The target is a DUF2200 domain-containing protein from Prevotellaceae.

Target sequence: MNVFEMKFAKVFPMLIAKAERKGRTREEVYELTEWLTGYSSDELDHLLNSDTTYGEFFDRAPRMNPARMNVKGRICGVRIEEIEDPKMRDMRVLDKLVDELAKGKPVEKILNL

Starting minibinder: NNNKKEAEQYLPKLSKEEKELFEKAVEKLKKYEKGENVKEVVKEIREILEKLVERFGDAPSVLERLVAKYGISEIEFDLVVEILMELQ

This is the structural model for those sequences.
Amino acid sequence: MNVFEMKFAKVFPMLIAKAERKGRTREEVYELTEWLTGYSSDELDHLLNSDTTYGEFFDRAPRMNPARMNVKGRICGVRIEEIEDPKMRDMRVLDKLVDELAKGKPVEKILNL
Amino acid sequence: NNNKKEAEQYLPKLSKEEKELFEKAVEKLKKYEKGENVKEVVKEIREILEKLVERFGDAPSVLERLVAKYGISEIEFDLVVEILMELQ
């Protein structure tokens, strides 16, 4: 299987666990994800009980936030701003947001609110 | 194959030791899928994944590497996710 064939219901809990291991909350991960994708918390809960793939999760996002293009820096060994494939970039943006949360950055600072 | 190559370019380079651990994990995952010595093979996979998580510092990075570079099956993926969630 490839990265976008992974089940959202299997991958997203691992991102939540990464944050919770560092004392952050599921609610904070939801807040970052809602900001990025336009999904509501109820829609995220529904997706967690579905067979939706990670690729479909991104493809079906109600509204990818235009401000996500300001998210920059290195994650998983690459610079986000250098990623050419839009769907790969959006996946790495979510990884970056959760990583910064896990490193102790407040949600307001991560999102530049 | 093109998708696999593109995904791999977005991953950090592995040390020789890390590459050997991933390759060993994949070998054991194939035995698991075939049903060979399942209890012992699962223990071996857990030990390898624990070492990889320790080296990488997070389980999502290990999972992504297995999927993106090595292309594990859905059966292998389900086992890996179960183990990684237990390790966290």

Every structure and binding effect here is a computed estimate that experiments would have to confirm.

## Trial 1: Y10F

Our template, the best design so far, is initially the starting sequence. Y10F changes its first helix, where the tyrosine rests against target V78, I83 and M88. The predicted grip on the target loosens. No reliable bound structure emerges. Only a hydroxyl is removed, so that group may matter, though the starting contacts don't show why.

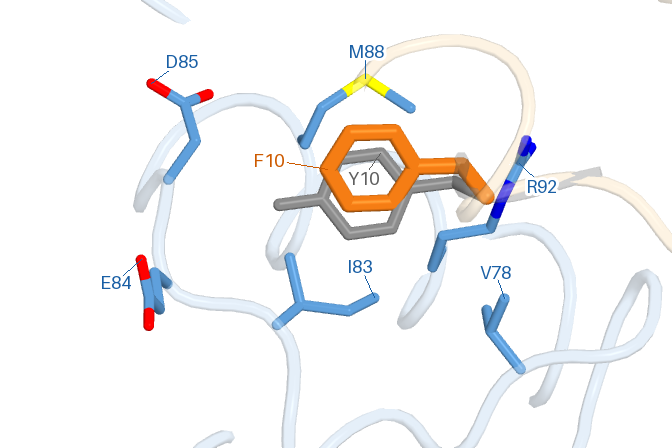
Y10F overlaid on the earlier pose near target V78, I83 and M88, with the old side chain gray, the new one orange and target residues blue. The close-ups each come from a single predicted structure, whose polar contacts are dashed; the discussion ignores those that don't recur across predictions.

## Trial 2: A59G/I72A

Binder A59 grazes target M14, and binder I72 shares a backbone hydrogen bond with target M1. The changes are predicted to leave the design far less able to bind. Its placement becomes uncertain. Alanine can make the same backbone bond, so lost bulk or a helix loosened by glycine seems the likelier cause.

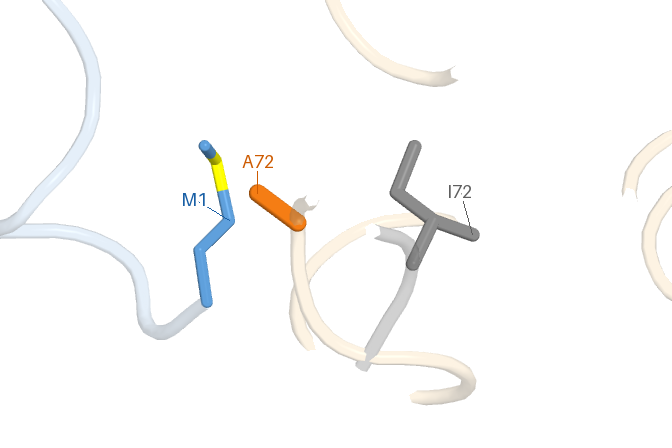
I72A overlaid on the earlier pose beside target M1.

## Trial 3: Q88M

The binder's terminal Q88 only brushes target M14, A17 and K18. If Q88M goes ahead, we expect the template to be much the better binder. The variant finds no convincing pose, which such light contacts don't explain.

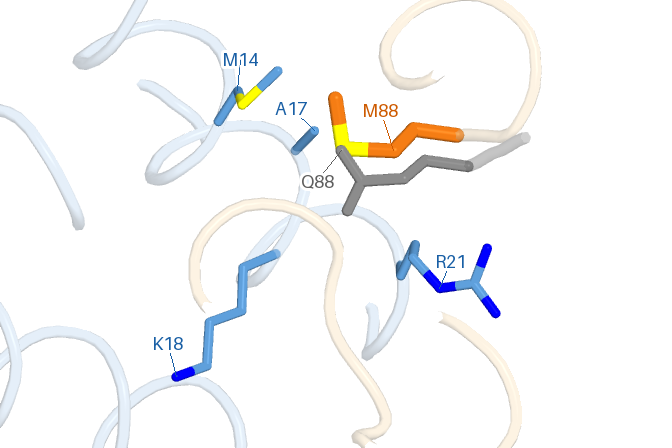
Q88M near target M14, A17, K18 and R21.

## Trial 4: Q9K

In the binder's first helix, Q9 scarcely reaches target V78. Q9K should, by prediction, bind far more tightly than the template, and we carry it forward. The lysine forms a salt bridge with target E84. Binder Y10 also gains a hydrogen bond to that residue's backbone, and binder D58 a salt bridge with target K18. Pairing opposite charges probably helps seat the helix.

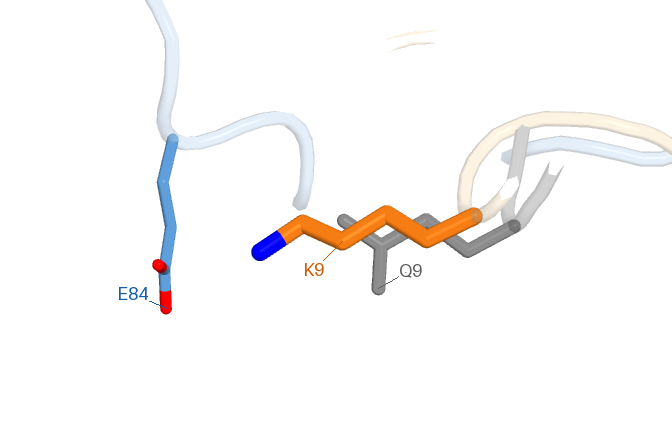
Q9K beside target E84.

## Trial 5: N3D/Y10E/D78Q/M85G

Binder Y10 now lies on target I83 and M88 and hydrogen-bonds to the backbone of target E84 and D85. Binder N3 meets target N2, binder D78 skims target K10, and binder M85 covers target P13, M14 and A17. In the model, this variant looks like a far worse binder than the template. It has no dependable pose. Stripping two large packing side chains may contribute.

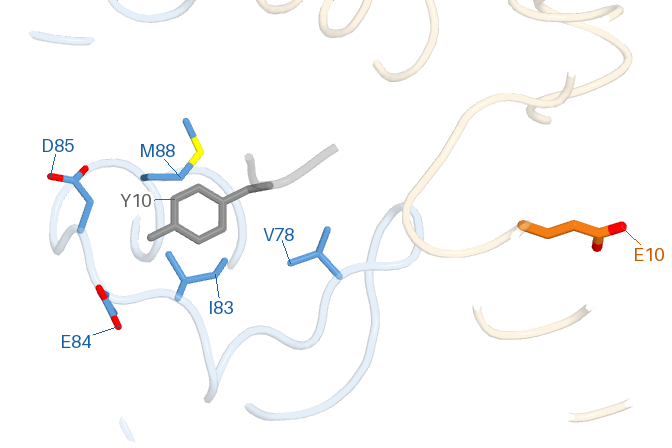
Y10E overlaid on the earlier pose near target I83, E84, D85 and M88.

## Trial 6: Y10A/E64Y/V67W/F77K

Alongside Y10, with those same contacts, we change binder E64, which pairs with target R92 near target D95. Binder V67 and F77 both contact target M1 and M6. The predicted grip loosens sharply. No trustworthy complex results. Lost aromatic packing or crowding by tryptophan could be responsible, but we cannot separate the changes.

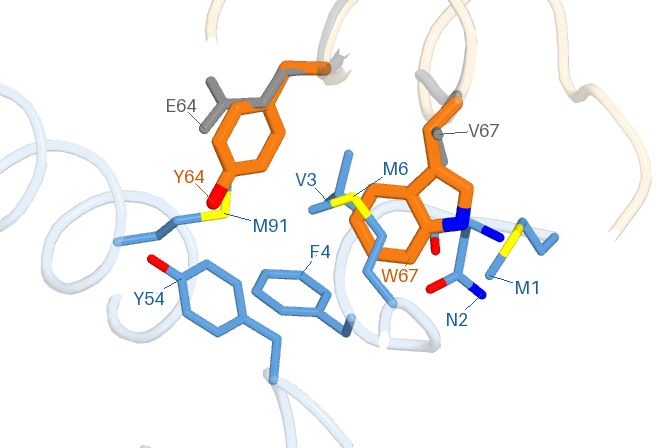
V67W and E64Y overlaid on the earlier pose near target M1, V3, M6 and M91.

## Trial 7: E6D/P12E/V81A/Q88H

Binder E6 has no steady partner. Binder P12 touches target C76, binder V81 target K10 and M14, and binder Q88 target A17. The changes are expected to leave the design far less able to bind. E12 gains a backbone hydrogen bond with target C76 and H88 keeps its contact, but A81 no longer reaches target M14. That thinner hydrophobic cover may be part of the cost.

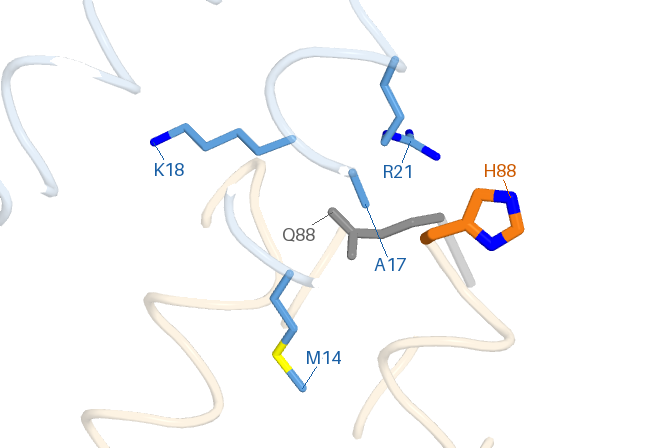
Q88H near target M14, A17, K18 and R21.

## Trial 8: S61E/E64Y

In the binder's fourth helix, S61 grazes target C76, while E64 pairs with target R92 but sits near the similarly negative target D95. If these changes go ahead, the template is predicted to be outperformed, so both join Q9K.

E61 takes over the salt bridge and leans on target C76. Y64 lies against target M6, M91, R92 and D95, hydrogen-bonding to the aspartate. Plausibly, the pair preserves the attraction while replacing a repulsion with packing and a hydrogen bond. Notice that E64Y was also in trial 6: a losing combination doesn't condemn each member.

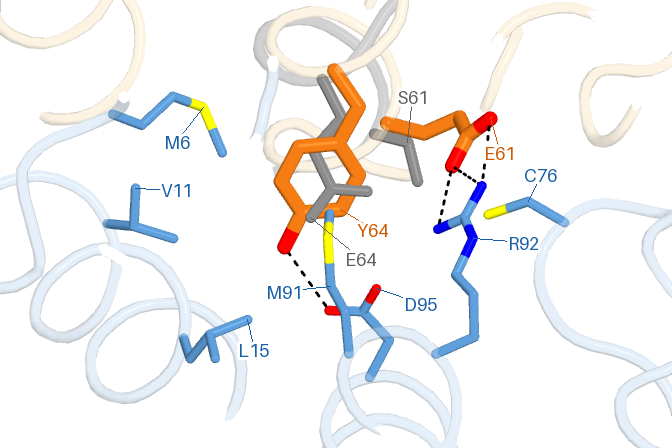
E64Y and S61E among target M6, C76, M91, R92 and D95.

## Trial 9: P60I

Binder P60 sits on target M14 and L15. P60I should, by prediction, bind about as well as the template, which we keep. Isoleucine touches the same residues, suggesting that either nonpolar side chain serves.

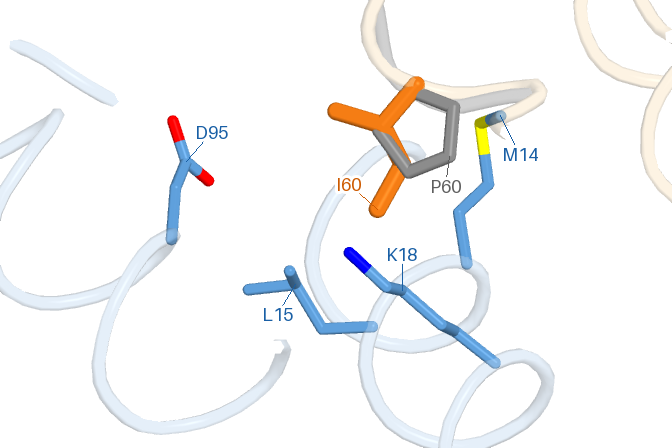
P60I beside target M14, L15, K18 and D95.

## Trial 10: A59N/P60G/A68S/L84Y

Binder P60 and L84 press on target M14, which binder A59 just reaches, and binder A68 brushes target V3. The modelled variant looks like a far worse binder than the template. N59 and Y84 both contact target M14, but G60 nearly lets go. Glycine may cost both packing and helix stability, though its share isn't isolated.

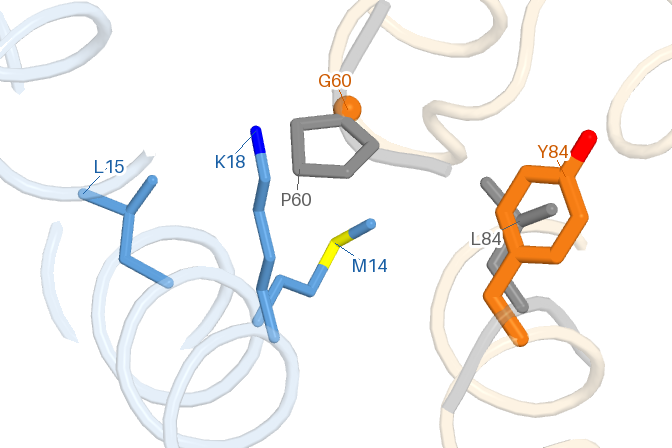
P60G and L84Y around target M14, L15 and K18.

## Trial 11: P12E/A59Q/V81Y/Q88E

Binder P12 now lies on target G77 and V78, and binder V81 on target K10 and M14. Binder A59 and Q88 skim that same methionine. The computed grip loosens greatly. With no reliable pose, we can only guess that tyrosine is too bulky for the valine's place.

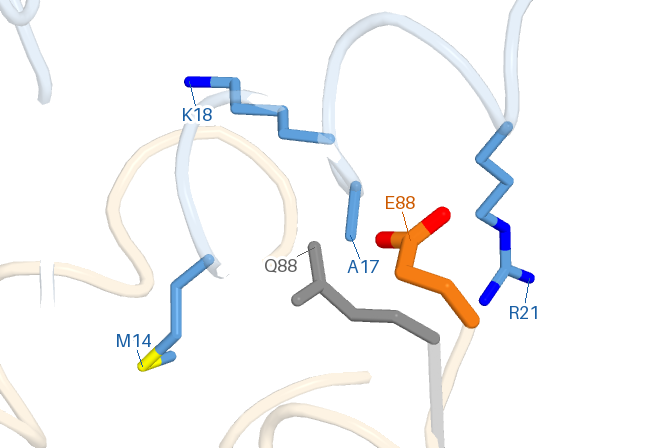
Q88E overlaid on the earlier pose near target M14, A17, K18 and R21.

## Trial 12: Y10D/F77I/D78G/L87K

Binder Y10 still holds the target around I83 and M88, and binder F77 spans target M1, M6 and K10. Binder D78 grazes target K10, while the backbone of binder L87 hydrogen-bonds to target R21. The changes are predicted to leave the design less able to bind. D10 retains only target M88, I77 loses target K10, and the bond to target R21 disappears. Smaller side chains apparently cover less than the rings do.

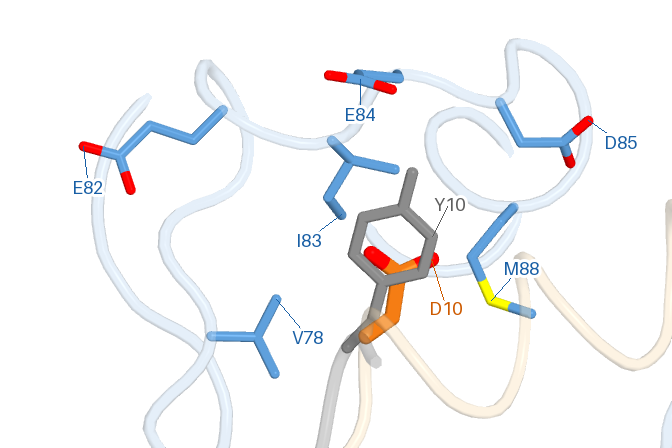
Y10D near target I83, E84, D85 and M88.

## Trial 13: E40K/P60I

Binder E40 makes no lasting contact, and binder P60 rests on target M14 and L15. If this pair goes ahead, we expect the template to be roughly matched, so it stays. K40 finds no partner and I60 keeps the proline's, consistent with trial 9.

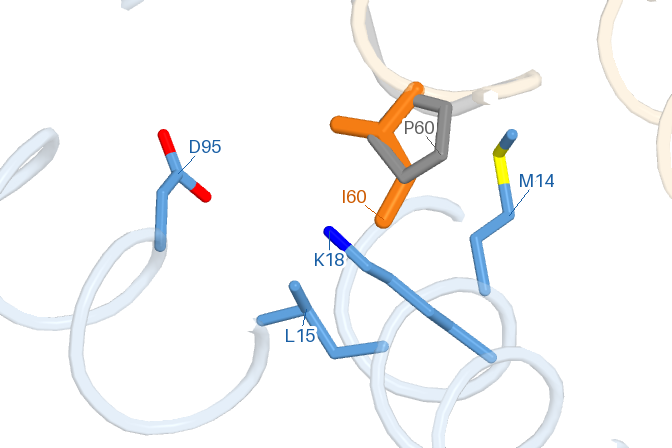
P60I near target M14, L15, K18 and D95.

## Trial 14: P12G/K16P/K34R/P60I

Binder P12 touches target G77 and V78, binder P60 touches target M14 and L15, and neither lysine steadily meets the target. This variant should bind more tightly in the prediction, and it becomes the template.

G12 largely gives up its contacts, I60 packs as before, and P16 and R34 stay off the interface. Binder Y10 gains packing with target M91 and R92 and a backbone hydrogen bond to the arginine. It loses its earlier hydrogen bonds, and binder K9 loses its salt bridge. Since P60I alone is neutral, glycine may be letting the first helix resettle, but no variant isolates that.

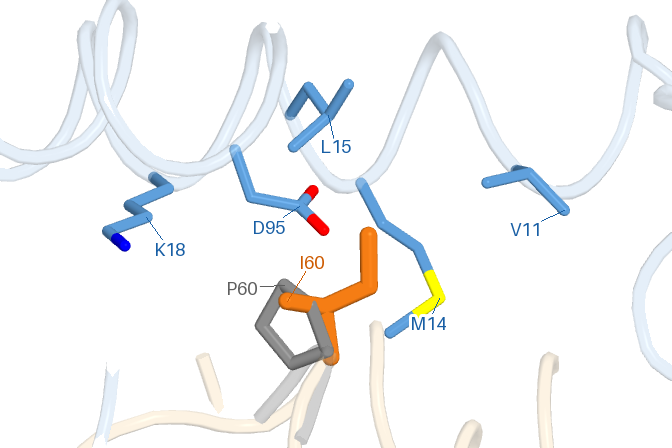
P60I among target V11, M14, L15, K18 and D95.

## Trial 15: G12Q/L63F

Binder G12 hardly meets target V78, and binder L63 nestles against target M6 and M14. In the model, this looks like a far worse binder than the template. Q12 makes only glancing contacts and F63 adds target V11, while binder Y10 and L11 lose packing on target R92. The ring may wedge the surfaces apart, or the loop may need glycine's flexibility.

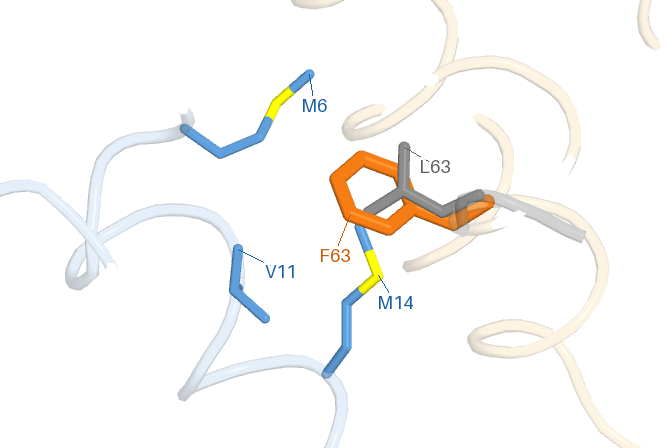
L63F beside target M6, V11 and M14.

## Trial 16: L11E/L63I/L84Y/Q88E

Binder L11 leans on target R92, binder L63 on target M6 and M14, and binder L84 on target M14. Binder Q88 brushes target R21 and its neighbours. The predicted grip loosens. E88 gains a salt bridge with target R21 and Y84 keeps its contact, but I63 loses target M6, and binder E11 and Y10 both leave target R92. The lost packing seems to outweigh the new charge pair.

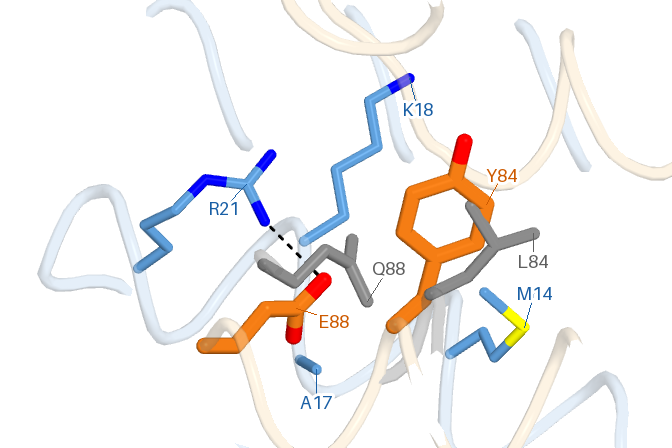
Q88E and L84Y near target M14, A17, K18 and R21.

## Trial 17: Y10H/F77Y

Binder Y10 covers target I83, M88, M91 and R92, and binder F77 covers target M1, M6 and K10. The changes are expected to leave the design far less able to bind. Y77 keeps those partners, but H10 loses target M91 and R92, although binder K9 regains its salt bridge. The smaller, more polar histidine is the likelier cause, though the added hydroxyl at 77 may also count.

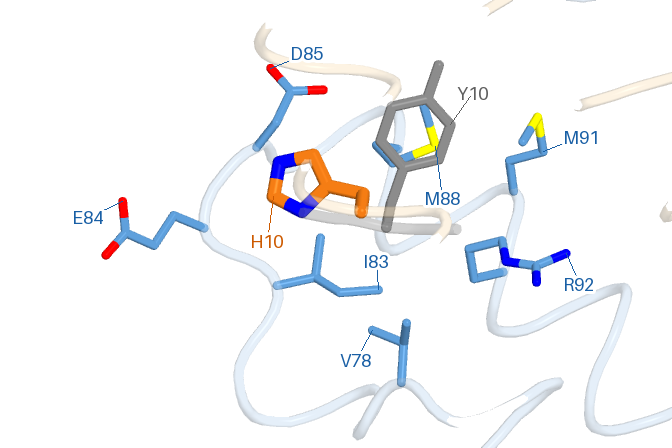
Y10H among target I83, D85, M88, M91 and R92.

## What this target wants

The best design comes from trial 14. It carries Q9K/P12G/K16P/K34R/P60I/S61E/E64Y and is predicted to bind far better than the start, with a confidently modelled interface.

Final sequence: NNNKKEAEKYLGKLSPEEKELFEKAVEKLKKYERGENVKEVVKEIREILEKLVERFGDAIEVLYRLVAKYGISEIEFDLVVEILMELQ

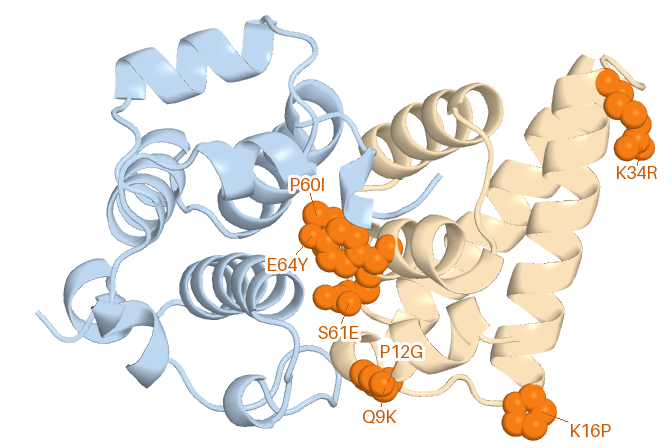
The final complex, with the target pale blue, the binder pale orange and side chains that differ from the start as orange spheres.

The predictions favor hydrophobic cover over target M1, M6 and M14. The binder supplies it with proline or isoleucine at 60, together with L63, V67, F77, V81, L84 and M85. They also favor tyrosine at binder position 10, against target I83, M88, M91 and R92: every variant replacing it fares worse, even with phenylalanine.

Around that core, they favor complementary polar groups. Binder E61 and Y64 together engage target R92 and D95, while binder D58 and D78 pair with target K18 and K10, respectively. Lysine at binder position 9 gives the only predicted gain from a lone change, although its salt bridge is absent from the final model.

The predictions disfavor glycine in the contacting helices, and shrinking or enlarging the core side chains, though that evidence comes from combined changes. An added salt bridge or hydrogen bond is not expected to rescue a design that gives up its core packing.